# Designing a minibinder for a DUF732 protein

The target is a DUF732 domain-containing protein from *Epidermidibacterium keratini*. Its site is mostly helical, with a nonpolar patch bordered by acidic and basic side chains.

Target sequence: MKKFAAAALVVAPMMLLAGCSKPSQDELHKSLVDDAEAQGAPPEVATAFADCAAPKLYEELSASSLNTIVENGLGPDTKVSEDDKKAGDKIVADCVTEAGG

Starting binder, 76 residues: SLEKLKRLLKKLLSMKVSKISKEVPTTIFQTTNLINVFNDSKEEDEEERERIIKKAEKAAEKALKEVKKLAKEEQN

The binder's second helix lies across target residues V45, F49, V92, A93 and V96, and the following loop approaches target K85, K86 and D89. Every structure and effect described here comes from computation, not measurement. Each mutant is built on the current lead, initially the starting binder, and compared with it.

## 1. N33R + D40A

The N33R + D40A mutant is predicted to be less able to bind the target. Binder R33 keeps the hydrogen bond to target Q39 and adds a salt bridge to D35. Binder A40 escapes the like charge of target D89 but gives up a salt bridge to K85. That loss may outweigh the gains, though neither swap is tested alone.

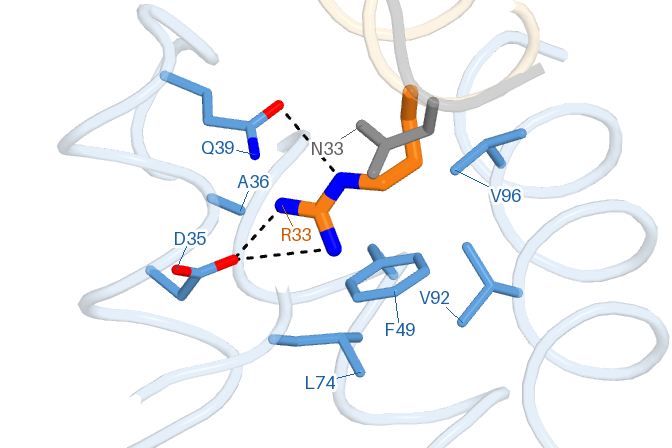
N33R near target D35, Q39 and V96, with the old side chain gray, the new one orange and target residues blue. Throughout, dashed lines are the polar contacts of just the one model drawn; some don't hold up in repeat predictions, and the text doesn't count them.

## 2. K22D + Q30N + V37T + E44I

Consider K22D + Q30N + V37T + E44I, which is expected to hurt binding badly. No reliable binding position emerges. In the current lead, binder K22 pairs with target E44, and binder E44 with target K86. The swaps reverse the first charge and remove the second, which plausibly contributes.

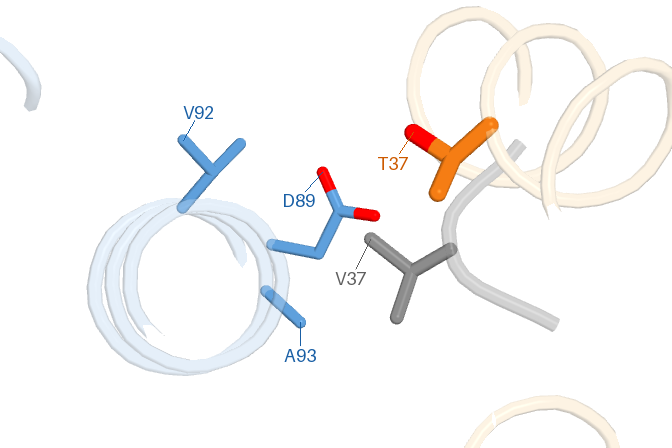
V37T beside target D89, V92 and A93.

## 3. Q30F + N33R + V37I + D45A

What Q30F + N33R + V37I + D45A does, as modelled, is sharply reduce binding. The complex is too uncertain to read. Phenylalanine's side chain cannot make binder Q30's hydrogen bond to the backbone of target V96, nor can alanine replace binder D45's salt bridge to target K86.

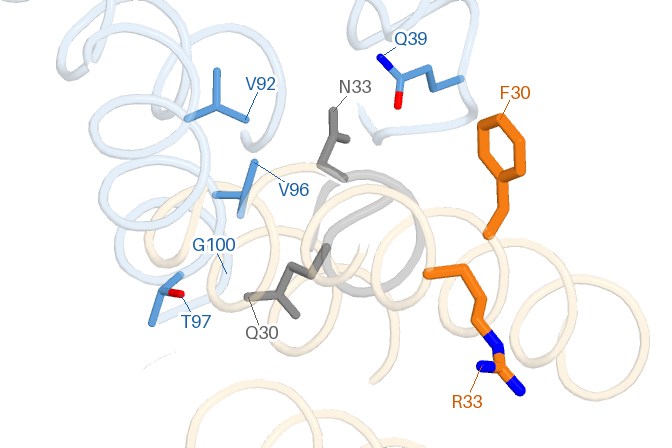
Q30F + N33R laid onto the earlier design's pose, near target Q39, V96 and T97.

## 4. F29V + N36Y + V37H + D40N

For F29V + N36Y + V37H + D40N, the predicted outcome is a large loss of affinity. The binder cannot be placed reliably. Its original F29 nestles among target A36, Q39, A41, V45, F49 and V96. Valine probably underfills this pocket, although the other swaps may share the blame.

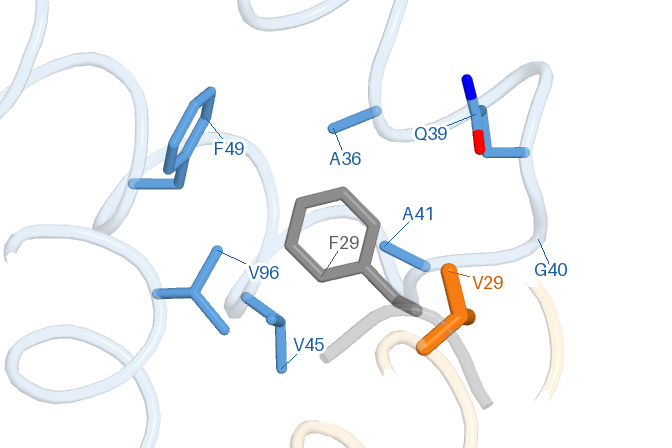
F29V among target A36, V45, F49 and V96.

## 5. S1P + P25A + V37I + K42D

The S1P + P25A + V37I + K42D mutant is predicted to bind about as well as the current lead. Binder A25 rests against target P42, and the longer I37 reaches target V92. Meanwhile, binder N33 loses V92 and D40 loses target K85, so gains and losses may cancel. The swaps are not kept.

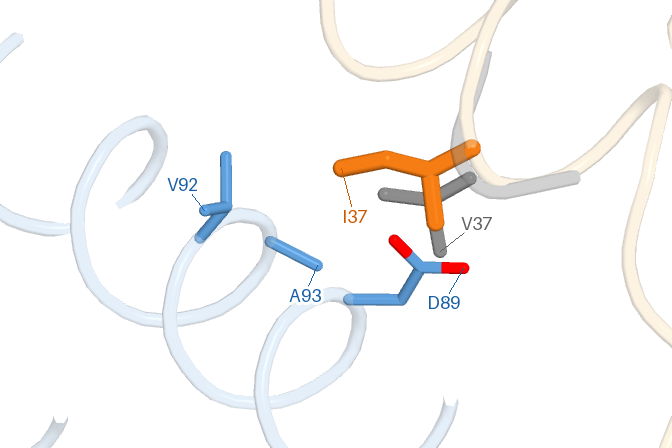
V37I beside target D89, V92 and A93.

## 6. F29L + V37H + E44Y + K55S

Take F29L + V37H + E44Y + K55S, which is computed to hurt binding severely. No dependable arrangement results. Leucine lacks the broad ring of binder F29, and histidine puts a bulky polar group where binder V37 meets target D89 and A93. Either could spoil the fit.

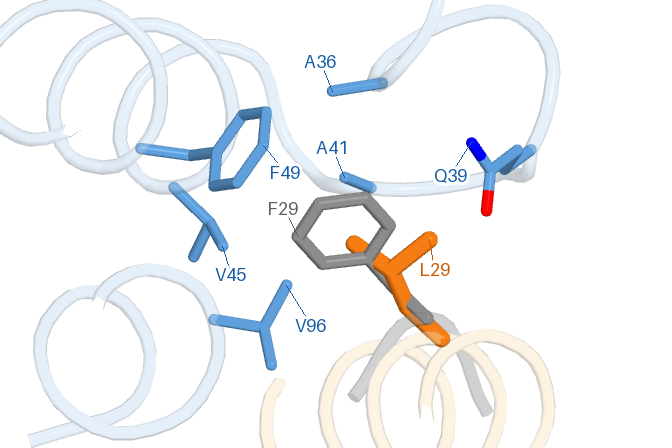
F29L laid onto the earlier design's pose, among target A36, V45 and F49.

## 7. F29Y + Q30E + L34F + D40S

The expected effect of F29Y + Q30E + L34F + D40S is to reduce binding greatly. The placement is again uncertain. Glutamate cannot normally donate binder Q30's hydrogen bond, and phenylalanine may crowd target A93 and V96, where binder L34 sits. No single swap can be held responsible.

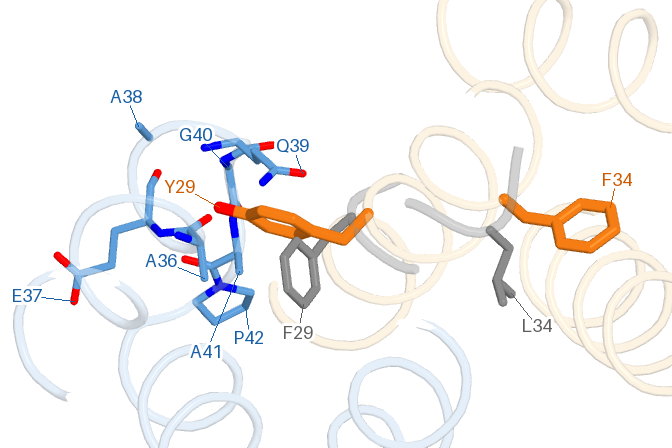
F29Y + L34F laid onto the earlier design's pose, near target A36, Q39 and P42.

## 8. P25L + F29Y + N33R + E44W

For P25L + F29Y + N33R + E44W, the predicted outcome is a gain of affinity. Binder L25 leans on target P42, which proline only grazed. Y29 occupies the old phenylalanine pocket, while R33 takes over the contact with target F49 and pairs with D35. Binder W44 trades a salt bridge for contact with target D89, K90 and A93, and binder E43 picks up target K86.

Broader nonpolar contact with preserved charge pairing may explain the gain. F29Y and N33R also appear in poorer mutants, so their context evidently matters. This mutant becomes the current lead.

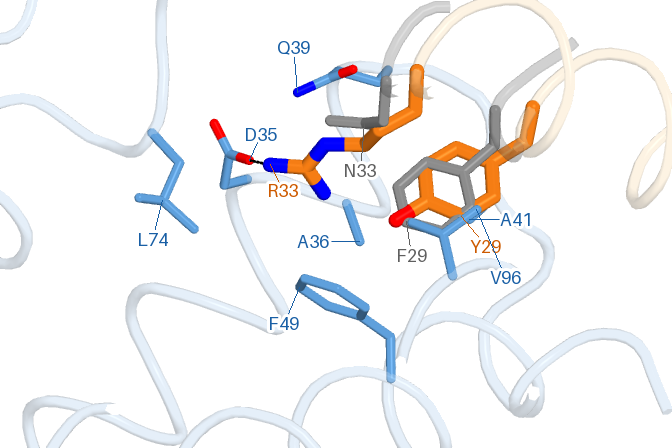
F29Y + N33R near target D35, Q39, F49 and V96.

## 9. Q30T + R33W + D40W + E48D

The Q30T + R33W + D40W + E48D mutant is predicted to bind less well. The binder shifts, and its W33 enters the pocket around target A36, V45 and F49. The salt bridge to target D35 and the hydrogen bond to V96 disappear, and binder L25 leaves target P42. The extra bulk seems not to repay these losses.

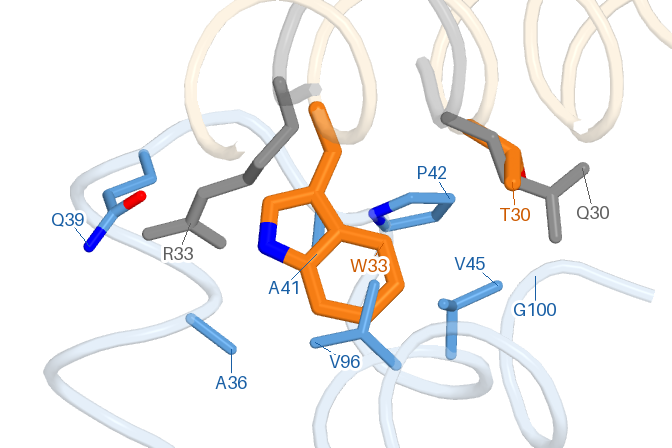
R33W + Q30T near target A36, V45, V96 and G100, with the old binder laid onto the new pose.

## 10. F38Y + I53L

Now consider F38Y + I53L, which is expected to help binding. Neither position touches the target steadily, before or after. Elsewhere, binder R51 gains a salt bridge to target D94, binder E43 loses its bridge to target K86, and W44 moves from target A93 toward K86. The contacts do not clearly explain the gain. Both swaps join the current lead.

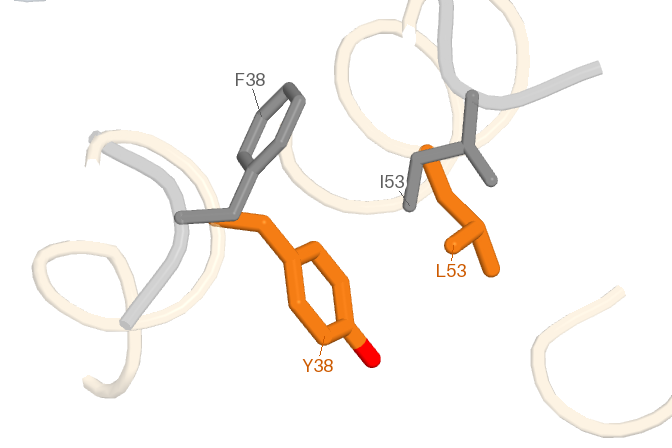
F38Y + I53L, with no target residue close enough to be drawn.

## 11. R33N + W44D

What R33N + W44D does, by prediction, is drastically reduce binding. No trustworthy complex forms. Asparagine cannot reproduce binder R33's salt bridge to target D35. Aspartate replaces binder W44's broad ring with a negative charge near target D89. The two effects cannot be separated.

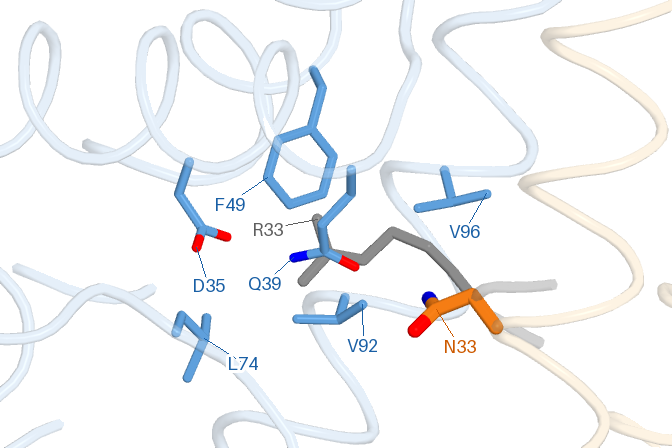
R33N laid onto the earlier design's pose, near target D35, Q39 and L74.

## 12. Y29F + K55I

For Y29F + K55I, the predicted outcome is a large loss of affinity. Binder F29 touches the same target residues as tyrosine does, but binder R33 loses its contact with target Q39 and its hydrogen bond to the L74 backbone. Binder I55 touches target T97 in place of lysine's salt bridge to D94. These polar losses may matter, but hardly explain so large a drop.

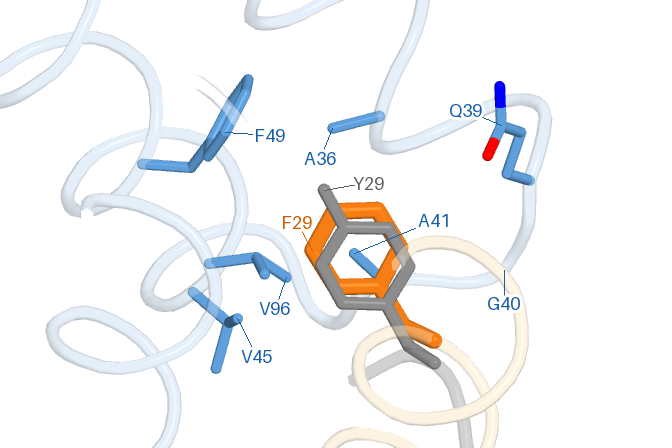
Y29F among target A36, Q39, V45 and V96.

## 13. K22V + W44Y

The K22V + W44Y mutant is expected to be less able to bind. Binder V22 still touches target P42 but loses the salt bridge to target E44. Binder Y44 hydrogen-bonds to target D89 and the K85 backbone, yet no longer covers K90. The new bonds apparently fail to offset the lost charge pair and ring contact.

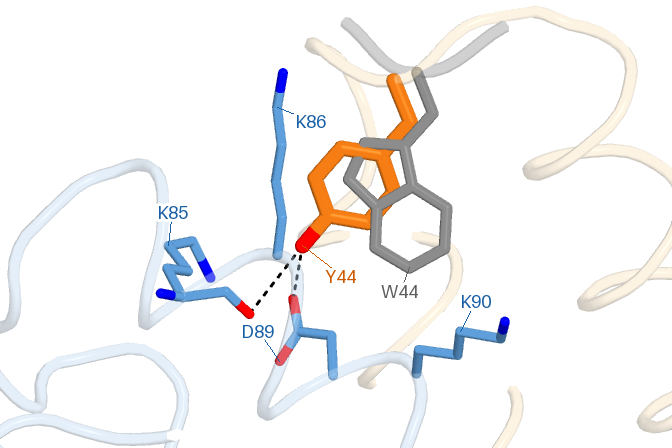
W44Y beside target K85, K86, D89 and K90.

## 14. E3K + I20P + I35V + D40A

Turn to E3K + I20P + I35V + D40A, which is computed to help binding. Only binder position 40 touches the target steadily. Alanine there drops both the salt bridge to target K85 and the repulsion from D89, while binder R33 and L34 regain contact with target V92 and V96, respectively.

Relief of repulsion may contribute, but D40A also appears in the poorer first mutant, so any benefit probably depends on the other residues. This mutant becomes the current lead.

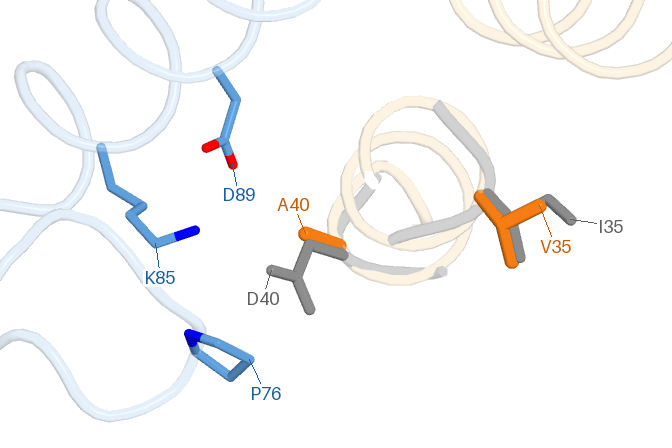
D40A + I35V, with target P76, K85 and D89.

## 15. R33K + E48L

In the prediction, R33K + E48L reduces binding. Binder K33 hydrogen-bonds to target Q39 and the L74 backbone but lacks arginine's salt bridge to D35. Binder L48 touches target K90 but forfeits glutamate's bridges to K86 and K90. The lost charge pairs are the likely cost.

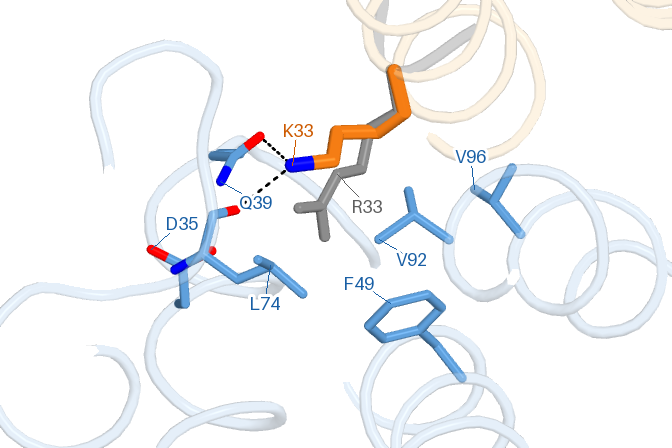
R33K near target D35, Q39 and L74.

## 16. Y29D + Q30N + R33K + E48A

For Y29D + Q30N + R33K + E48A, the predicted outcome is a steep loss of affinity. The binder finds no well-defined position. Aspartate at binder position 29 would bury a charge in a largely nonpolar pocket, and A48 cannot pair with the target's lysines. Both are plausible causes.

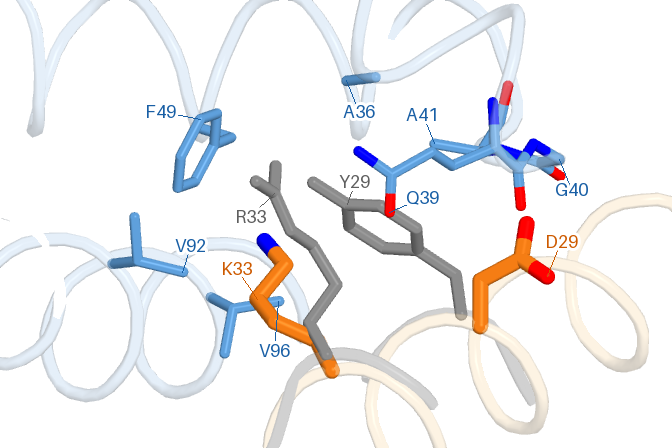
R33K + Y29D laid onto the earlier design's pose, near target A36, Q39 and V96.

## 17. Y29N + L34P

The Y29N + L34P mutant is predicted to be far less able to bind. Its placement is unreliable. Asparagine is small and polar for binder Y29's pocket. Proline removes binder L34's side chain from target A93 and V96 and may kink the binding helix.

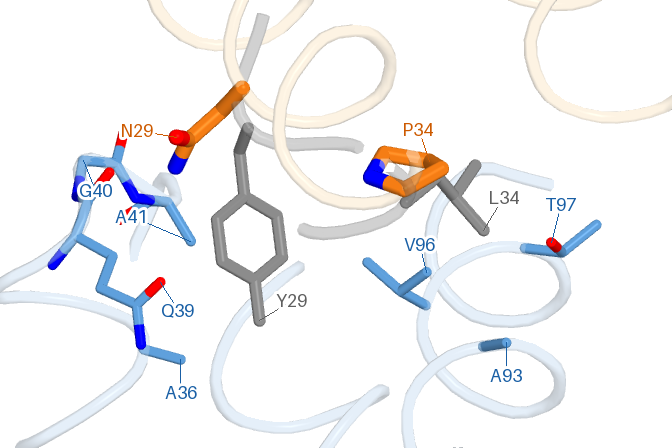
Y29N + L34P laid onto the earlier design's pose, near target A36, A93 and V96.

## What the target wants

The best design is mutant 14, carrying E3K + I20P + P25L + F29Y + N33R + I35V + F38Y + D40A + E44W + I53L. Its interface is confidently modelled, and its predicted binding is far better than the starting binder's.

Final sequence: SLKKLKRLLKKLLSMKVSKPSKEVLTTIYQTTRLVNVYNASKEWDEEERERILKKAEKAAEKALKEVKKLAKEEQN

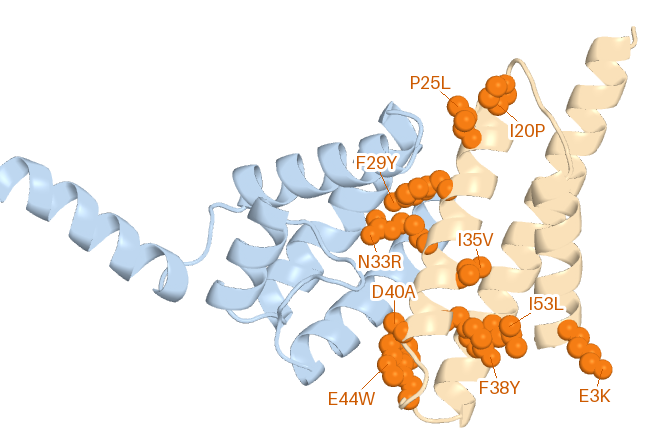
The final complex, target pale blue and binder pale orange, with side chains that differ from the start as orange spheres.

Because the swaps come in groups, preferences at single positions are inferences. At the center, the predictions favor an aromatic ring at binder position 29, tyrosine in the best design, against target A36, A41, V45 and V96. Beside it, they favor R33 pairing with target D35, and Q30 hydrogen-bonding to the target's V96 backbone. Aliphatic side chains at binder positions 25, 34 and 37 cover target P42, A93 and V92.

At the edges, the predictions favor binder W44 lying across target K86, D89 and K90, along with complementary charges. Binder K22 pairs with target E44, binder E48 with target K86 and K90, and binder R51 with target D94.

They disfavor smaller or nonaromatic side chains at binder position 29, proline in the middle of the binding helix, and giving up the salt bridges at binder positions 22, 33 and 48 for extra nonpolar contact.